# Designing a minibinder for cytochrome c-553I

Target, cytochrome c-553I: MISKLGKSGGYLVAFLATAMLFHSSPLQAAAAGSGVRSENGKYLDKDDVPTYNVKEDGTVDWYTYNGYRRYHQYCHVCHGPDALGSSFAPPLKDTLTDMTYEQFQEIVVNGRTVITTSKQNVMPAFGDNLNVMCFLDDLYAYVKARSDDAIPRGRPQKKEAKSDQTRKEEDECYGG

Starting binder: MKKPLSKEDREKYIREFRKAANEGDLASAMRIQQYINENFDEDDENYLKAMDQFQEITDEELQ

Folding the sequences together gives this model.
Amino acid sequence: MISKLGKSGGYLVAFLATAMLFHSSPLQAAAAGSGVRSENGKYLDKDDVPTYNVKEDGTVDWYTYNGYRRYHQYCHVCHGPDALGSSFAPPLKDTLTDMTYEQFQEIVVNGRTVITTSKQNVMPAFGDNLNVMCFLDDLYAYVKARSDDAIPRGRPQKKEAKSDQTRKEEDECYGG
Amino acid sequence: MKKPLSKEDREKYIREFRKAANEGDLASAMRIQQYINENFDEDDENYLKAMDQFQEITDEELQ
Repeated sequence: MISKLGKSGGYLVAFLATAMLFHSSPLQAAAAGSGVRSENGKYLDKDDVPTYNVKEDGTVDWYTYNGYRRYHQYCHVCHGPDALGSSFAPPLKDTLTDMTYEQFQEIVVNGRTVITTSKQNVMPAFGDNLNVMCFLDDLYAYVKARSDDAIPRGRPQKKEAKSDQTRKEEDECYGG
Repeated sequence: MKKPLSKEDREKYIREFRKAANEGDLASAMRIQQYINENFDEDDENYLKAMDQFQEITDEELQ
């Protein structure tokens, strides 16, 4: 008589708990700001502005990966690793939200000098440096990926291959 | 045409960069990195290690 009690109720609770746990998926910021189309591995948003693409497995597009490399070659000593800022320059991770793509390009090309009575802030002009100028879209895509929290700190572990057309465009930018 | 970065050169540039960063000598730190960028193969293993180490030093000394 007692042995026929509803022992099976535990299985129903376990199934419901399992289902609710699976619906609590981790936040996946990496997919949210991805480009709406691509041309030869360069991703673009709805306004044809360069942006990132990050797949579910963490694979970044070539331009975002190369933007990481160029940023850390030319920008990080002042703007800090991973666009996080330093005592010398603001965190691009945060300040990019206040500028357009065209403003980003103009500042990198022409530089910026702000002089106050107590300090002088200088962003050097990169307009004569082909190692920066040929990669403005790459730099923008990387900083945007950081600004949107689409990629974590550090070197991306997985990347799409560089397309033949991208290599040709780079060679043409360098003059040959 | 760019050459591989030797381990000995990597260690030398890291010491020089750290000294410049520790002293707050931003111009020297940037000049060291620019020299490496212009003279060494950026796909080289020691080059990639140097770039990672420069980032660590910047975090430690220039924040």

All structures here are modeled, so every effect on binding is a prediction, not a measurement.

## Helices 2 and 3 and the adjoining loops

Problem 1. With the starting binder as the baseline, what do Q33→E in helix 2 and Q55→K in helix 3 do?

Solution. Predicted binding is about unchanged, and the baseline stays. E33 hydrogen-bonds to target H76 instead of the H72 backbone. K55 trades hydrogen bonds to target Y68 and H72 for a salt bridge with D82, but sits near the like-charged R153. These effects may cancel.

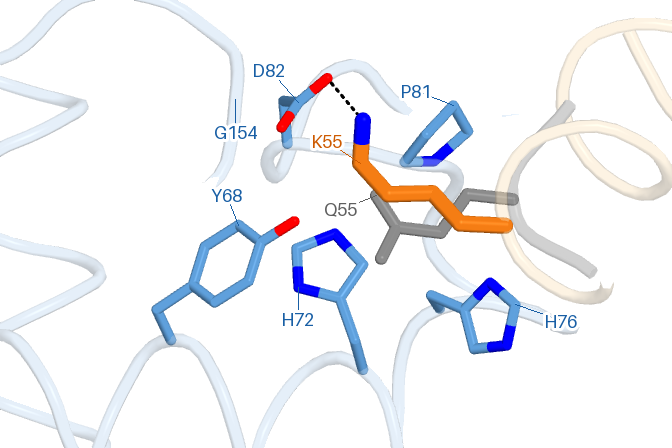
Q55→K near target Y68, H72 and D82, with the old side chain gray, the new one orange and target residues blue. In every panel, a dashed line is a polar contact in that particular model; some don't hold up in repeat predictions, and the text doesn't count them.

Problem 2. How does the combination N37→I, E42→Q, L48→F and Q63→M fare?

Solution. It is predicted to impair binding. M63 gains packing on target G85 and S86, and F48 still rests on R155. However, I37 loses the hydrogen bond to the target's Q73 backbone, and the binder's loop gives up its salt bridges with target R69 and R70, which may matter more.

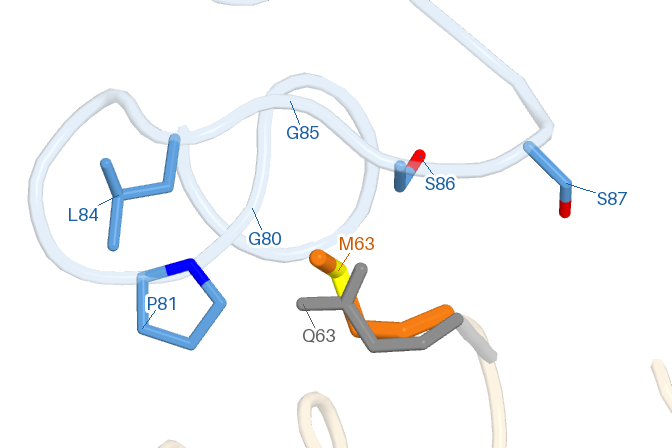
Q63→M beside target G85, S86 and S87.

Problem 3. What follows from L26→F in helix 2 with D59→L in helix 3?

Solution. A predicted loss. F26 reaches target V77 as well as F88, but binder L62 leaves F88, and uncharged L59 cannot keep the salt bridge with target R153.

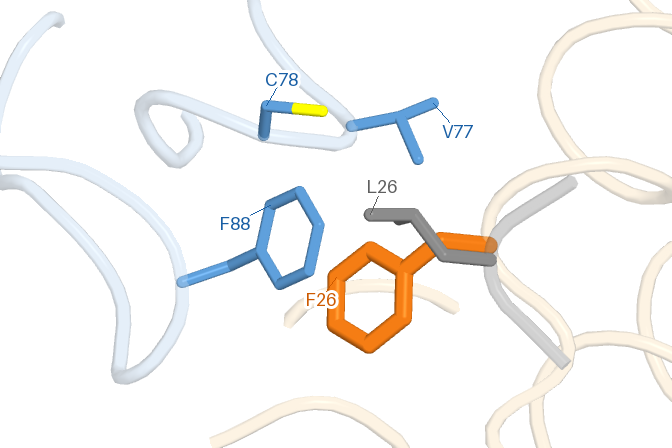
L26→F with target V77, C78 and F88.

Problem 4. What happens with A29→I, L48→F, D52→P and L62→K?

Solution. The predicted loss is large. No reliable bound arrangement emerges, so contacts cannot explain it. One suspect is P52, which removes the charge that pairs with target R155 and may distort helix 3.

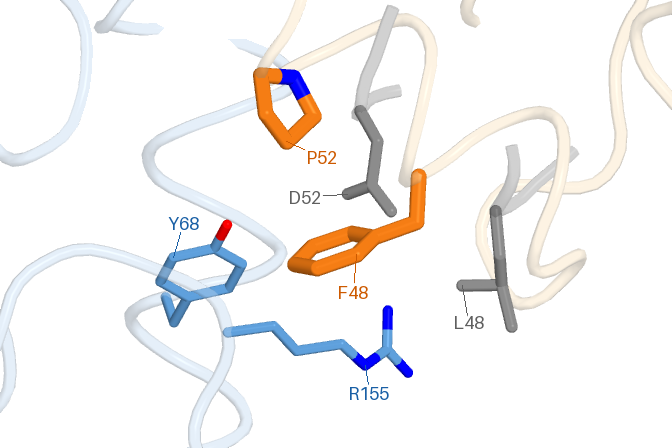
L48→F and D52→P near target Y68 and R155.

Problem 5. At the binder's C-terminus, what is the effect of L62→Q and Q63→D?

Solution. They are predicted to impair binding. Q62 hydrogen-bonds to the target's S87 backbone but gives up leucine's packing on F88, while D63 finds no lasting partner. The aromatic ring probably prefers a nonpolar neighbor.

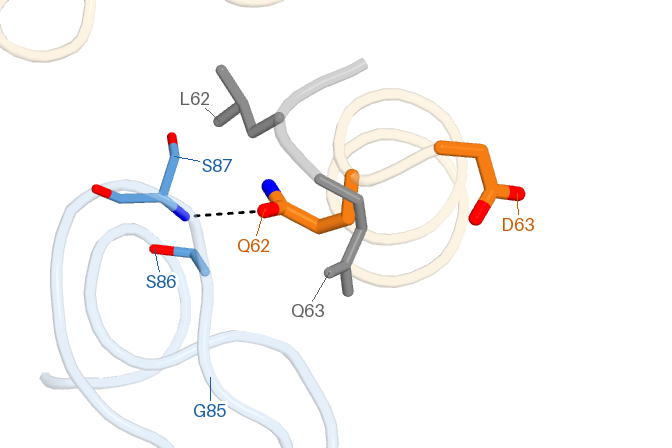
L62→Q and Q63→D near target G85, S86 and S87, with the old binder laid onto the new pose.

Problem 6. How do M30→Q in helix 2 and L48→I in helix 3 compare with the baseline?

Solution. They are predicted to improve binding and enter the baseline. The contacts offer little explanation: Q30 only grazes target V77, where methionine packs, and I48 rests on R155 as leucine does. The binder's Q63 backbone does gain a hydrogen bond to target S87.

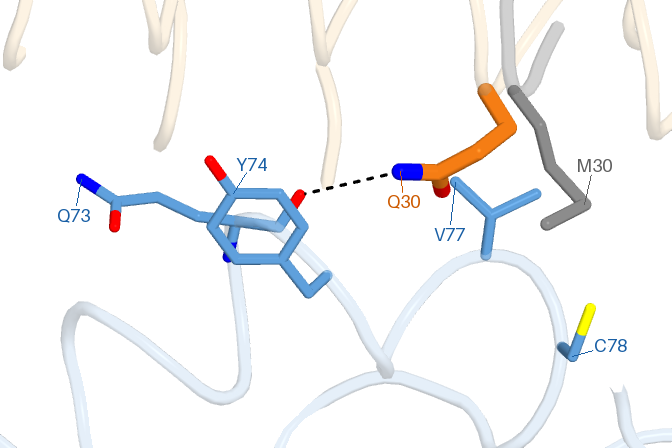
M30→Q among target Q73, Y74 and V77.

## Around the target's R69–V77 stretch

Problem 7. Does it matter if E38→D in helix 2 accompanies D43→Q in the next loop?

Solution. Yes, the trial gives a large predicted loss. The shorter D38 drops the hydrogen bond to target N131, and neutral Q43 loses the salt bridge with R69. Binder Q33 also releases target H72 and H76. Both reach and charge may count here.

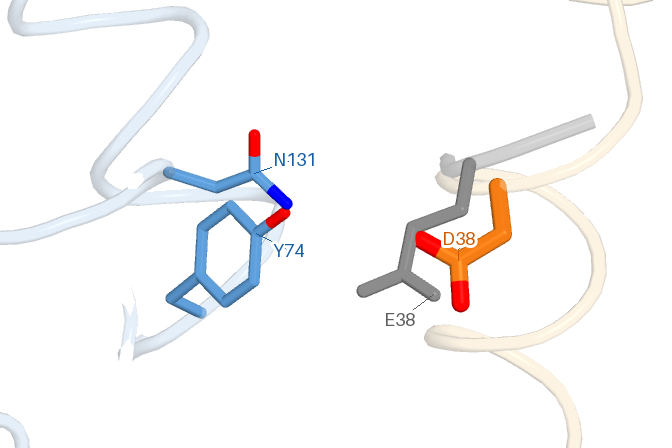
E38→D near target Y74 and N131.

Problem 8. What results from Q33→I in helix 2 and F54→Y in helix 3?

Solution. The pair is predicted to impair binding severely. Isoleucine cannot make glutamine's hydrogen bonds to target H72 and H76, and Y54 only brushes those residues. The binder shifts, forming other hydrogen bonds but pulling F17 off target V77 and L26 off F88.

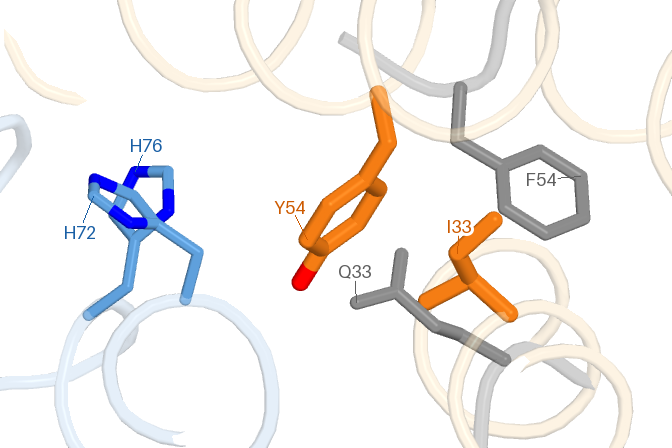
Q33→I and F54→Y near target H72 and H76, with the old binder laid onto the new pose.

Problem 9. What do the loop mutations E42→T and L62→D do?

Solution. They bring a large predicted loss, with no trustworthy pose to inspect. In the baseline, E42 pairs with target R69 and R70, and L62 covers F88. Threonine lacks the charge for the first job, and aspartate the nonpolar surface for the second.

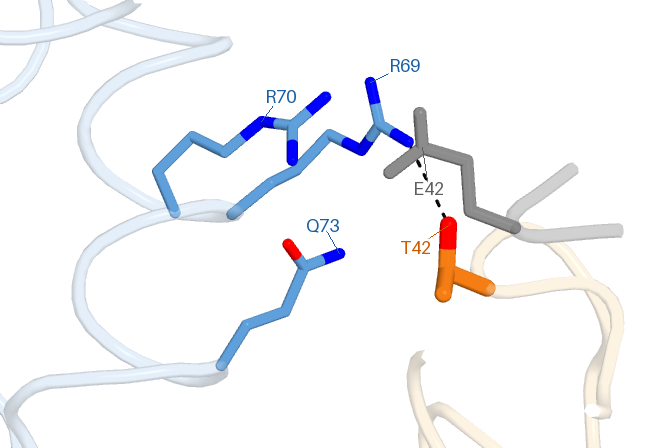
E42→T with target R69, R70 and Q73.

Problem 10. How does a trial of L26→R, Q33→E, E42→Q and L62→F turn out?

Solution. It is predicted to impair binding sharply. Q42 hydrogen-bonds to target R69 and Q73 but forms no salt bridge. R26 adds a hydrogen bond to the target's V77 backbone, F62 moves from F88 to V77, and E33 loses the H72 backbone. Trial 1 tolerates E33, so the other mutations seem likelier causes.

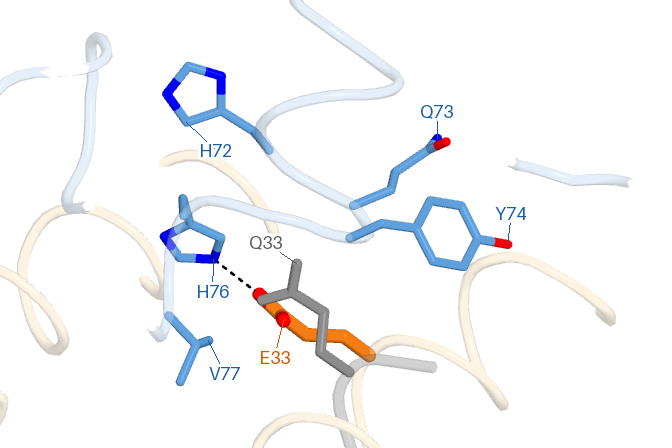
Q33→E beside target H72, Q73 and H76.

## Helix 3 and neighboring positions

Problem 11. What is the effect of T58→V and D59→E, late in helix 3?

Solution. A predicted gain, and both join the baseline. Valine, similar in shape to threonine but nonpolar, gives up a hydrogen bond to target H76 and packs against H76, V77 and P81. E59 leaves target P81 but keeps the R153 salt bridge. Better nonpolar packing with the charge intact is a plausible explanation.

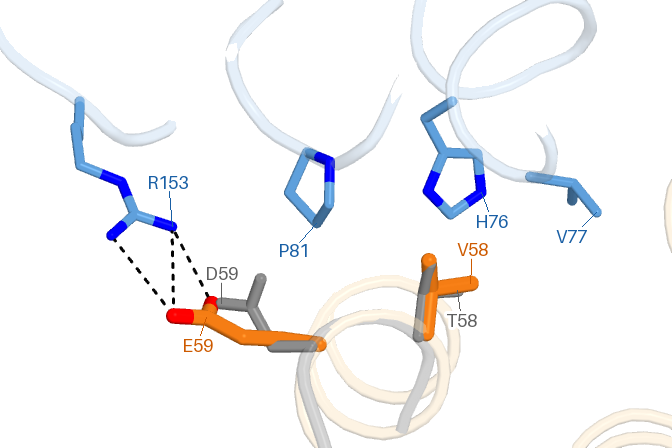
T58→V and D59→E with target H76, V77, P81 and R153.

Problem 12. What comes of L26→Y, Q30→E, E59→P and L62→M?

Solution. A large loss is predicted. P59 abandons target R153 and may disturb the helix, since binder V58 also leaves target H76 and V77. Y26 keeps target F88 but loses V77, and M62 moves to P91. E30 lacks the hydrogen bond that Q30 makes to the target's Q73 backbone in this baseline.

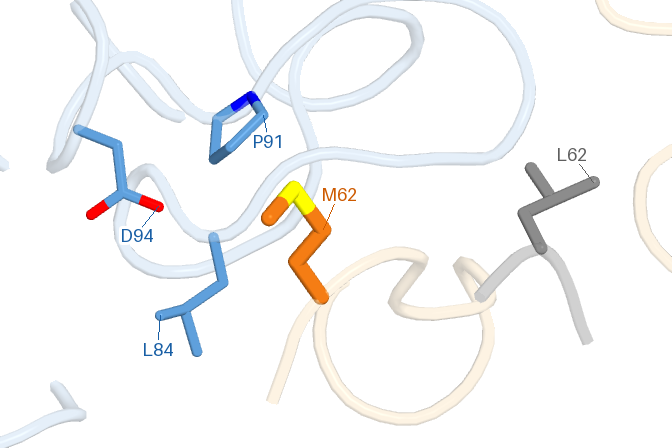
L62→M near target L84, P91 and D94, with the old binder laid onto the new pose.

Problem 13. How do Q30→I, D43→E, M51→H and D52→W fare together?

Solution. They are predicted to impair binding greatly. E43 preserves the salt bridge with target R69, and I30 and H51 pack on V77 and Q73 respectively. That apparently cannot offset losing Q30's hydrogen bond and D52's salt bridge with target R155, as W52 finds no stable contact.

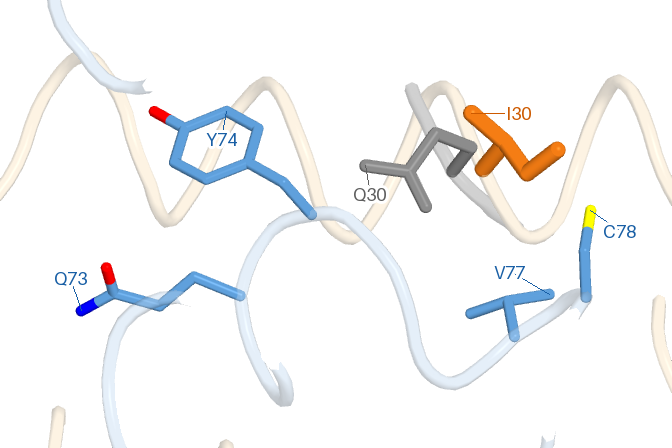
Q30→I among target Q73, Y74 and V77.

Problem 14. Within helix 3, what do Y47→F, M51→Y, Q53→E and Q55→P do?

Solution. The set is predicted to improve binding and becomes the baseline. Y51 packs on target H72 and Q73, which methionine only skims. P55 sheds hydrogen bonds to target Y68 and H72 but still packs on H72 and P81. F47 loses its hydrogen bond to target Q73, and E53 has no regular partner. The tyrosine's broad ring may outweigh these losses, though no mutation is isolated.

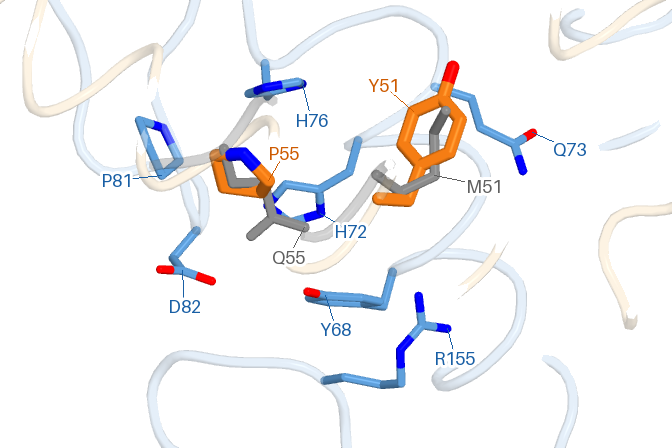
Q55→P and M51→Y around target Y68, H72, Q73 and P81.

Problem 15. What happens with F17→M in helix 1 and F54→S in helix 3?

Solution. The result is a large predicted loss and no dependable pose. In the baseline, F17 packs on target V77, while F54 hardly meets H76. The rings may also support the binder's own fold, but the contacts cannot show this.

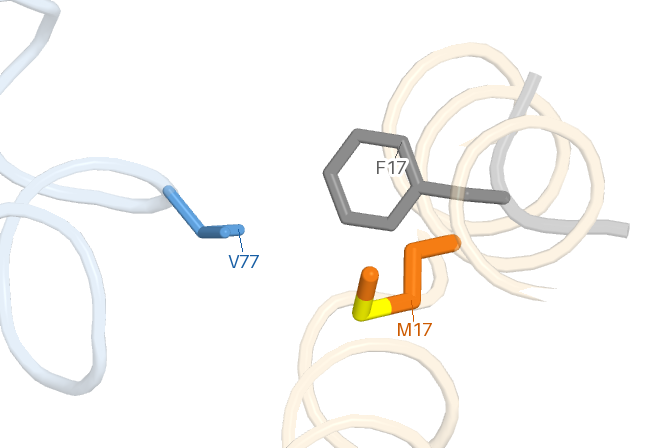
F17→M near target V77, with the variant laid onto the earlier design's pose.

Problem 16. What do Y51→T and E59→Y in helix 3 do?

Solution. They are predicted to impair binding, so the baseline stays. The small T51 loses the packing on target H72 and Q73. Y59 lies against target P81 but forfeits the R153 salt bridge. Either could explain the loss.

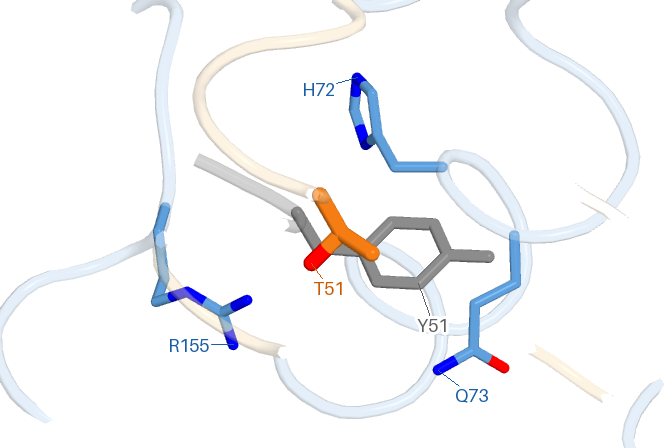
Y51→T near target H72, Q73 and R155.

## What the target favors

The best design carries the mutations of trials 6, 11 and 14. Its interface is modeled with confidence, and it is predicted to bind far better than the starting binder.

Final binder: MKKPLSKEDREKYIREFRKAANEGDLASAQRIQQYINENFDEDDENFIKAYDEFPEIVEEELQ

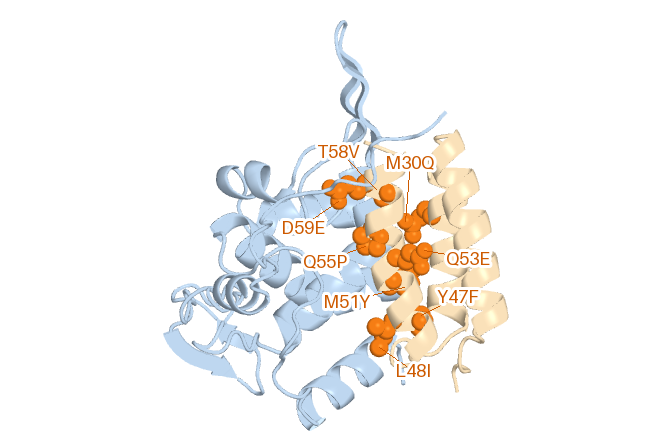
The final complex, with the target pale blue, the binder pale orange and side chains that differ from the start as orange spheres.

Because mutations come in groups, lessons about single positions remain inferences. The predictions favor acidic binder residues facing the target's arginines: E42 at R69 and R70, D43 at R69, D52 at R155 and E59 at R153. Every trial that removes one of these charges gives a predicted loss.

Along the target's helix, they favor the binder amides Q30, Q33 and N37, which hydrogen-bond to the backbone at H72 and Q73, and a long E38 that can reach target N131. Packing comes from binder Y51 on target H72 and Q73, P55 on H72 and P81, and V58 on H76, V77 and P81. The nonpolar patch of target V77 and F88 suits binder F17, L26 and L62.

The predictions argue against replacing those amides with isoleucine, swapping either leucine for a polar or bulkier residue, or shrinking the binder's rings at 17, 51 and 54. Proline depends on its position: it accompanies a predicted gain at 55, but large predicted losses at 52 and 59, where it displaces an acid.